Side-chain replacements in a minibinder against a PPOX class oxidoreductase

The target is a PPOX class F420-dependent oxidoreductase from Actinomycetes.

Target sequence: MSGLPRELRDLIASGPMAHLSTINADGSPQVTVVWIGLDGDDLVSGHMSWLAKLRNIERDPRVVLSFDAPRVPGVFLNEYAALRARAAVQPSDDAWNLLNRLAKVYMSPDAEFPAPKGPGYVVRYSVERIGGVGPWASTSN

Starting binder sequence: MDDPADRQELIEALESQLEALRREGGKATPEQEAFWFRAFYVAGRNEDDEAAYWIFEATRLLLPGNGTEEEREWYVAQIEGVLARVRS

Structure prediction before any mutation:
Amino acid sequence: MSGLPRELRDLIASGPMAHLSTINADGSPQVTVVWIGLDGDDLVSGHMSWLAKLRNIERDPRVVLSFDAPRVPGVFLNEYAALRARAAVQPSDDAWNLLNRLAKVYMSPDAEFPAPKGPGYVVRYSVERIGGVGPWASTSN
Amino acid sequence: MDDPADRQELIEALESQLEALRREGGKATPEQEAFWFRAFYVAGRNEDDEAAYWIFEATRLLLPGNGTEEEREWYVAQIEGVLARVRS
Repeated sequence: MSGLPRELRDLIASGPMAHLSTINADGSPQVTVVWIGLDGDDLVSGHMSWLAKLRNIERDPRVVLSFDAPRVPGVFLNEYAALRARAAVQPSDDAWNLLNRLAKVYMSPDAEFPAPKGPGYVVRYSVERIGGVGPWASTSN
Repeated sequence: MDDPADRQELIEALESQLEALRREGGKATPEQEAFWFRAFYVAGRNEDDEAAYWIFEATRLLLPGNGTEEEREWYVAQIEGVLARVRS
């Protein structure tokens, strides 16, 4: 049995707008949007630049990823995932390739990531707790 | 934002999104989709989280069609705010 419920894996694969929360040096939160993908039971993101969110993760690996399921007409409360995870950053020659694969999901199947190739960073998220509202959560809300 | 080329690209993307949001029945073309996702990346590498968020949100609204009139008006207000800040 894989560690992630099927419905959550399907949601991640659908290209949701993911909000990544990291911890700043002063303990305050930072929230940014990222493209996410799956690699086994881990989530991954690619980055072509060294950013504050990556410095935050390097200092403190505790993160939250959240994202909505597609809106269902006539349903007042939208389902969403809230994932507590630990993140690790590594320099990677595959960051652009990851982003290009995600472009096929977030943009269109024929899309190419619209930035120059080059070295970058991959962040790997090991999910520790699955929350939110939906079939992936332990209790329905 | 200090990079003049990046700043100009964000301005043009935001202006393009406003035009699409305001046009009745507006929907992203393939060329606009590519342009706007590049602008999202540009905003991100400049750590302009507000621009990144609203460019992404507006792109997502415009991909399948441009929502209800009320939704479009709300997005227009947000994009106008970001544009005014980026221009300043």

All structures and binding outcomes described here are computed predictions, with no experiment behind them.

The first round changes binder Leu63 to Ile, which should make binding much weaker than in the starting design, the initial reference. Leu63 lies in a loop and only grazes target Tyr106. With isoleucine, the binder cannot be placed reliably on the target, an effect that so slight a contact does not explain.

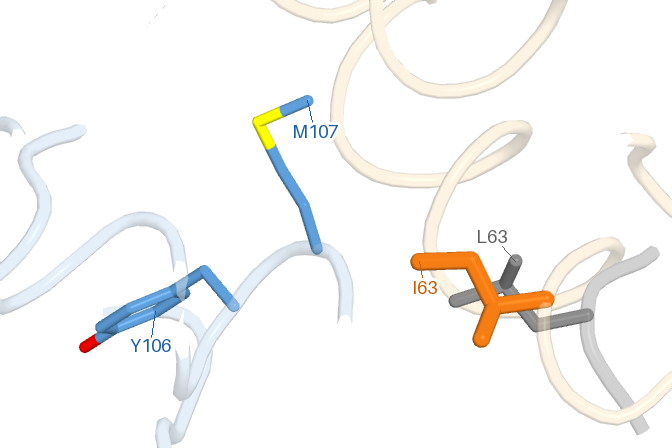
Binder Leu63 to Ile, with the old side chain in gray, the new one in orange, and target Tyr106 and Met107 in blue. The close-ups each come from a single predicted structure, whose polar contacts are dashed; only those that persist from model to model count as bonds in the text.

In round two, the binder carrying Glu47 to Asp shows a large loss of predicted affinity compared with the reference. From its loop, Glu47 rests against target Leu51 and hydrogen-bonds to the backbone of target Ala52. The variant has no dependable bound structure. Aspartate keeps the charge but is one methylene shorter, so it may fail to reach that backbone.

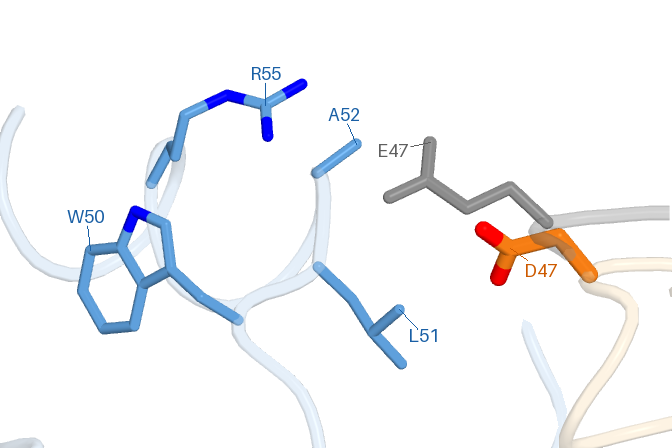
Binder Glu47 to Asp, beside target Trp50, Leu51, Ala52 and Arg55.

Round three changes binder Arg38 to Asp, and if tested, this variant should come out behind the reference. Arg38, in the second helix, lies against target Pro114 and hydrogen-bonds to its backbone. The short aspartate loses the bond and scarcely reaches the proline, which probably accounts for the decline.

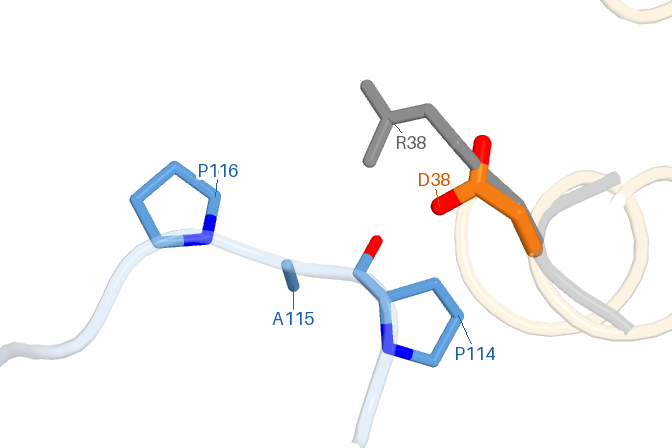
Binder Arg38 to Asp, with target Pro114, Ala115 and Pro116.

In round four, Arg38 to Ile is expected to make the binder hold its target far less well. Arginine's contacts with target Pro114 give way to an uncertain placement of the whole binder. A branched hydrocarbon might seem suited to a proline ring, but apparently cannot stand in for arginine's length and polar tip.

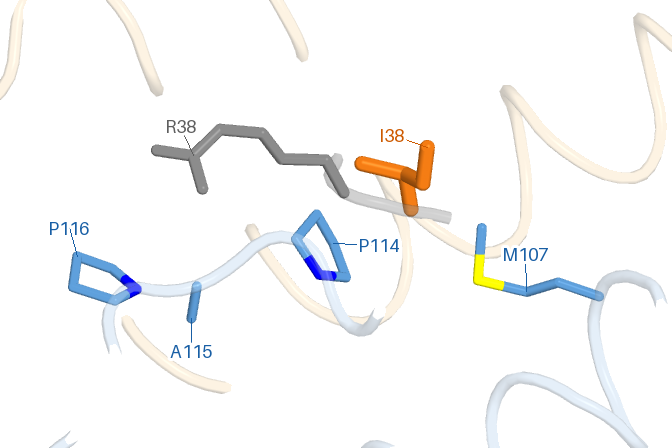
Binder Arg38 to Ile, with target Met107, Pro114, Ala115 and Pro116.

Applied to the binder in round five, Arg38 to Glu is predicted to be highly detrimental. No convincing complex emerges. Glutamate is longer than aspartate, but it likewise reverses the charge and cannot donate a hydrogen bond to the backbone of target Pro114. Arg38 stays.

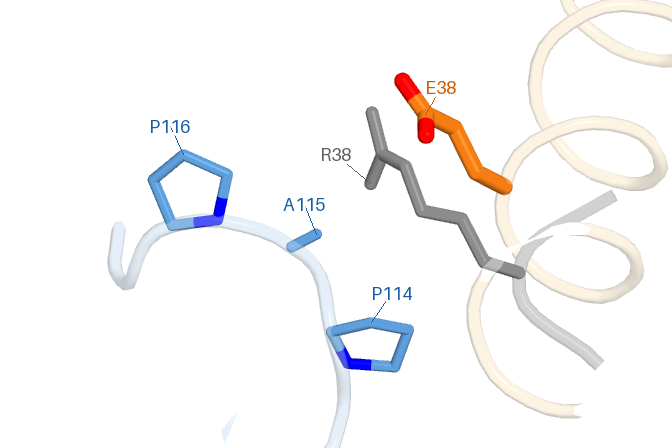
Binder Arg38 to Glu, near target Pro114, Ala115 and Pro116.

What binder Arg60 to Ile produces in round six is much weaker predicted binding. Arg60, in the third helix, makes only glancing contact with target Met17, yet the isoleucine variant has no well-defined position on the target. The contacts leave this loss unexplained.

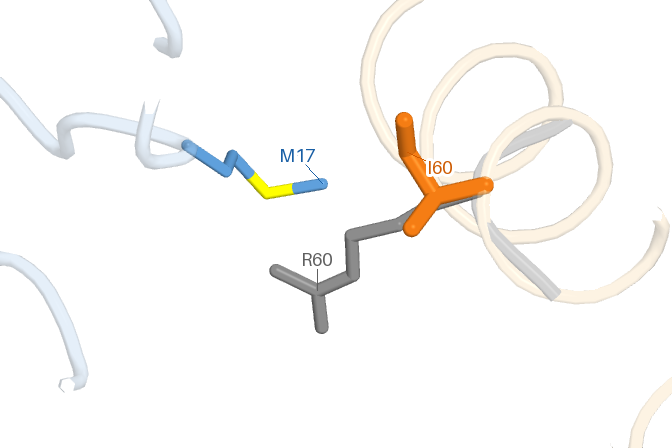
Binder Arg60 to Ile near target Met17, with the variant laid onto the earlier design's pose.

Round seven introduces Glu47 to Lys into the binder, which should weaken binding greatly. The model no longer settles on a bound arrangement. Lysine has the length to lie along target Leu51, but its positive tip cannot accept a hydrogen bond, so it probably cannot reproduce glutamate's link to the backbone of target Ala52.

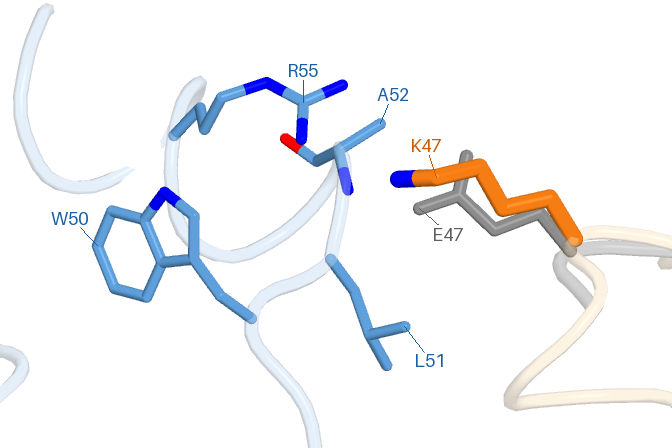
Binder Glu47 to Lys near target Leu51, Ala52 and Arg55, with the variant laid onto the earlier design's pose.

In round eight, the binder carrying Arg45 to Trp shows a steep fall in computed affinity. Arg45, in the second helix, just brushes target Ser49 and Leu51, and the variant cannot be positioned with confidence. The bulky ring or the lost charge could be responsible, but these marginal contacts do not settle the matter. The starting design remains the reference.

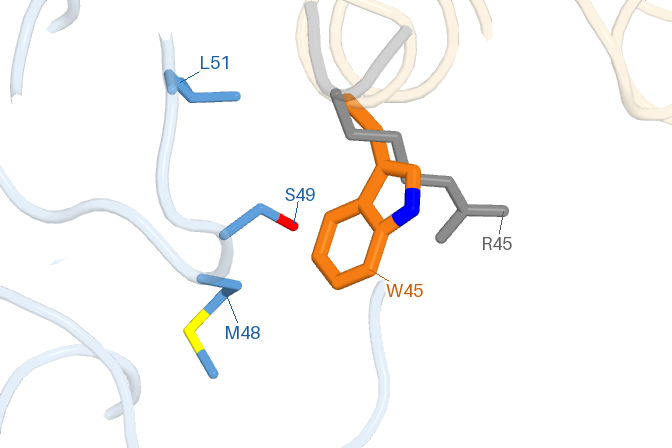
Binder Arg45 to Trp, beside target Met48, Ser49 and Leu51.

Round nine changes binder Phe37 to Leu, which is predicted to come out far ahead of the reference. In the second helix, Phe37 sits against target Trp35, Tyr106 and Met107. Leucine keeps the contacts with Trp35 and Met107 and exchanges Tyr106 for target Pro114.

Elsewhere, binder Asp49 gains a hydrogen bond to the backbone of target Val33, and binder Phe56 and Thr59 meet target Met107, although binder Phe40 loses its contact with Val33. A smaller, still hydrophobic side chain plausibly lets the third helix settle more closely. This variant becomes the reference.

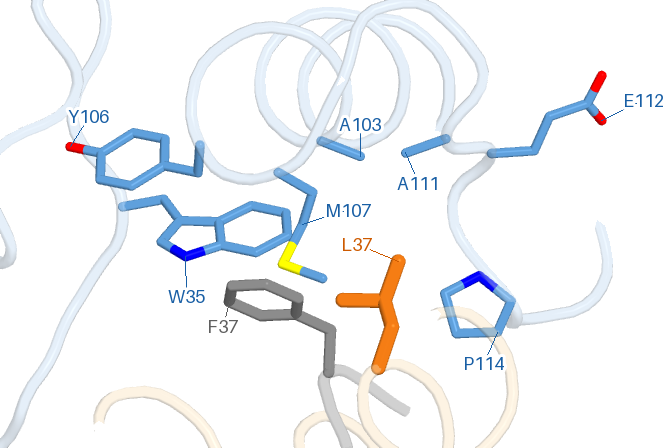
Binder Phe37 to Leu, among target residues including Trp35, Tyr106, Met107 and Pro114.

In round ten, Gly44 to Ile makes the binder a better predicted partner for the target. Glycine, in the second helix, lightly touches target Leu51, and isoleucine adds an equally light touch on target Val33. Binder Glu33 gains a hydrogen bond to the backbone of target Ser108, and binder Leu63 comes against target Met107, while binder Arg38 loses its bond to target Pro114.

The benefit may therefore be indirect, perhaps because replacing a flexible glycine steadies the helix. Ile44 joins Leu37 in the reference.

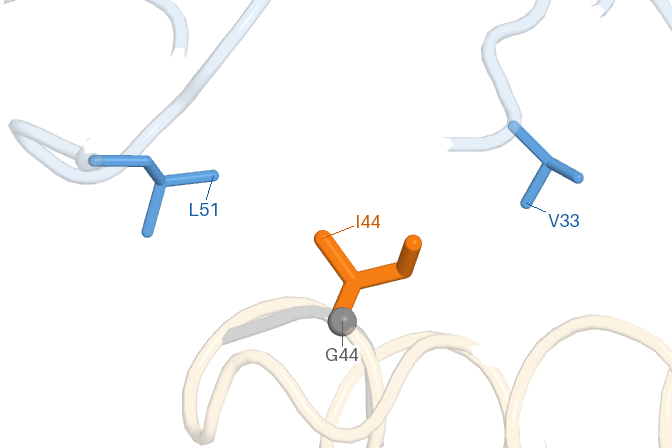
Binder Gly44 to Ile, with target Val33 and Leu51.

Applied to this binder in round eleven, Asp49 to Met is predicted to harm binding severely. Asp49, in the third helix, contacts target Thr32 and Val33 and hydrogen-bonds to the Val33 backbone. Methionine instead leans on target Trp35, and binder Tyr53 picks up contact with target Met17. The new hydrophobic packing appears to be a poor exchange for a polar anchor.

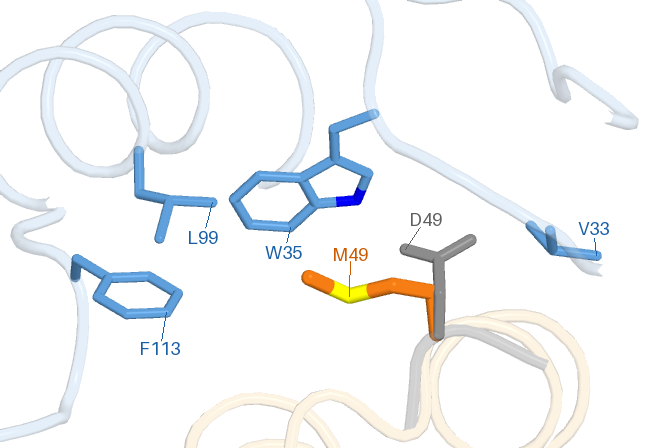
Binder Asp49 to Met near target Val33, Trp35, Leu99 and Phe113, with the old binder laid onto the new pose.

What binder Glu47 to Gly produces in round twelve is far weaker modelled binding, with no trustworthy placement on the target. Glycine removes the side chain that reaches target Leu51 and Ala52 and may also loosen the loop. Together with the aspartate and lysine results, this suggests that both length and an acidic tip matter here.

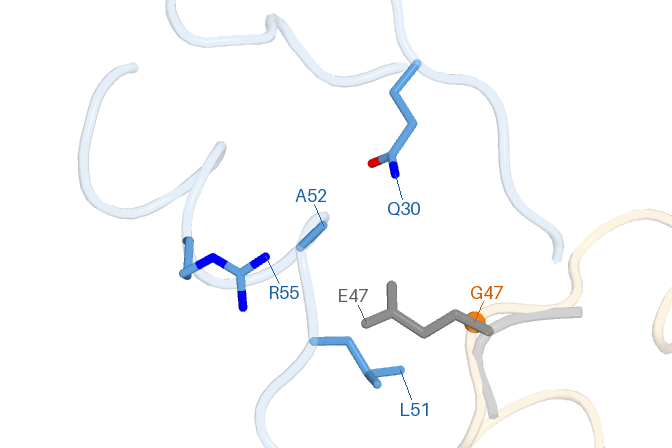
Binder Glu47 to Gly, with target Gln30, Leu51, Ala52 and Arg55.

Round thirteen adds Phe56 to Asn to the binder, which should make binding tighter. From the third helix, Phe56 contacts target Met17, Trp35, Tyr106 and Met107. Asparagine keeps the packing against Met17 and forms a hydrogen bond to Trp35, whose ring NH offers a polar partner within a largely hydrophobic patch.

Binder Asp49 also gains a salt bridge with target Lys53, binder Tyr53 meets target Met17, and binder Arg60 hydrogen-bonds to the backbone of target Ser14. The smaller side chain may make room for these contacts. Asn56 is carried forward into the reference.

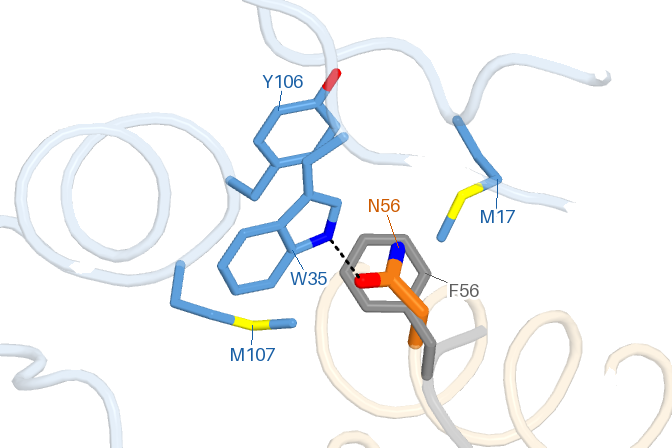
Binder Phe56 to Asn, among target Met17, Trp35, Tyr106 and Met107.

In round fourteen, the binder carrying Leu37 to Phe, a return to the original residue, shows a loss of predicted affinity against the reference. Phenylalanine retains leucine's contacts with target Trp35, Met107 and Pro114 and adds target Ala103, Ala111, Glu112 and Phe113. However, binder Glu33 loses its bond to the backbone of target Ser108, and binder Arg60 parts from target Met107. The larger ring seems to gain local contact at the expense of the fit elsewhere.

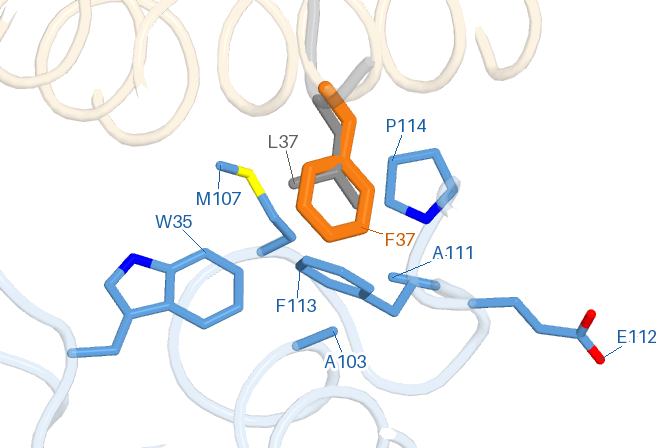
Binder Leu37 to Phe, among target residues including Trp35, Met107, Phe113 and Pro114.

Round fifteen changes binder Leu37 to Lys, and if tested, the variant should fall far behind the reference. Its position on the target is unresolved. Leucine sits among the nonpolar target residues Trp35, Met107 and Pro114, where burying a charge is likely to be costly.

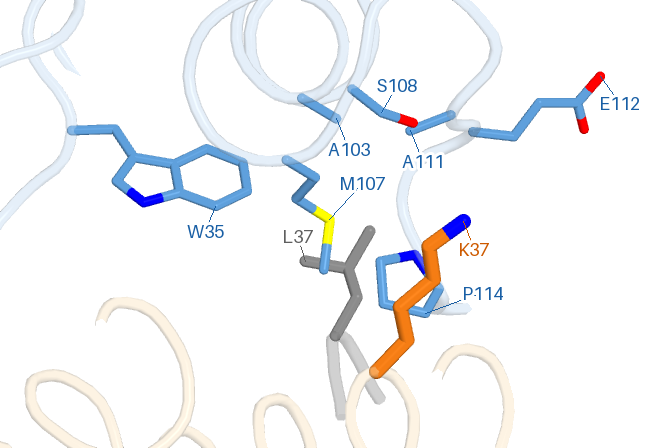
Binder Leu37 to Lys, near target residues including Trp35, Met107, Glu112 and Pro114.

In round sixteen, Leu37 to Tyr is expected to make the binder much worse at binding, and no reliable complex is obtained. Tyrosine brings phenylalanine's bulk to leucine's place against target Trp35, Met107 and Pro114, along with a hydroxyl that may find no partner there. Leu37 is retained.

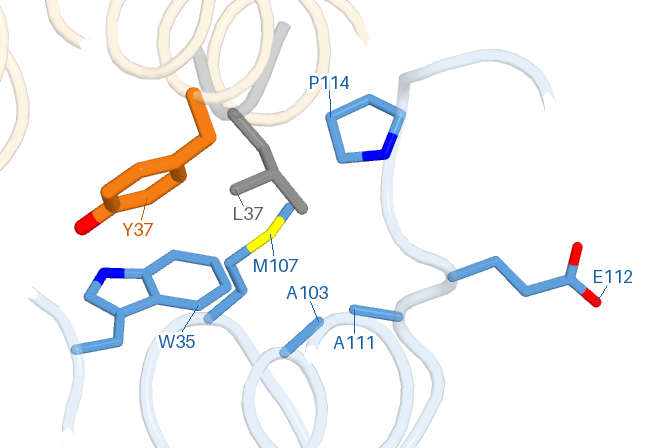
Binder Leu37 to Tyr, near target residues including Trp35, Ala103, Met107 and Pro114.

The best design overall carries Phe37 to Leu, Gly44 to Ile and Phe56 to Asn. Its interface is modelled with confidence, and it is predicted to bind far better than the starting design.

Final binder sequence: MDDPADRQELIEALESQLEALRREGGKATPEQEAFWLRAFYVAIRNEDDEAAYWINEATRLLLPGNGTEEEREWYVAQIEGVLARVRS

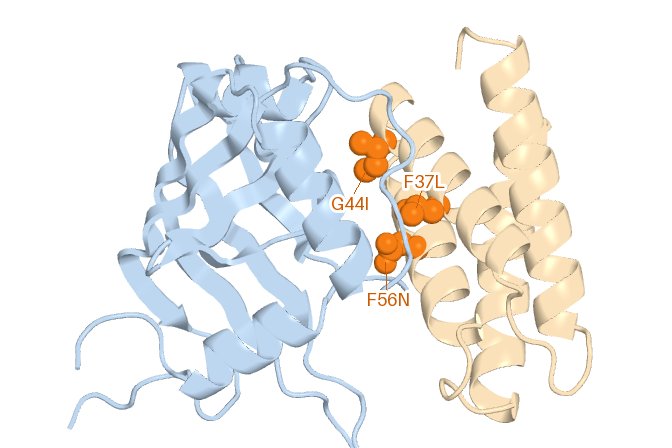
The whole final complex, with the target pale blue, the binder pale orange, and binder side chains Leu37, Ile44 and Asn56 as orange spheres.

The predictions favor moderately sized side chains around target Trp35 and Met107. Binder position 37 does best with leucine, nonpolar and compact, and position 56 with asparagine, which can hydrogen-bond to Trp35. Isoleucine is preferred to glycine at position 44. Aromatic binder residues, never varied here, supply the surrounding packing: Phe40 against target Met17 and Trp35, Tyr41 against target Phe113 through Ala115, and Tyr53 against target Met17, His19 and Val33. Binder Thr59 and Leu63 cover target Met107.

The predictions also favor polar side chains that reach the target's backbone. Binder Glu47 bonds to target Ala52, and binder Asp49 to target Val33 while pairing with target Lys53. Binder Glu33 bonds to target Ser108, and binder Arg60 to target Ser14, Gly15 and Tyr106. Binder Arg38 is worth keeping against target Pro114, although its hydrogen bond appears dispensable.

The binder replacements predicted to be best avoided are aromatic rings or lysine at 37, acids or isoleucine at 38, tryptophan at 45, shorter or positive side chains at 47, methionine at 49, and isoleucine at 60 or 63. On this target, extra local packing appears unhelpful when it costs the surrounding hydrogen bonds.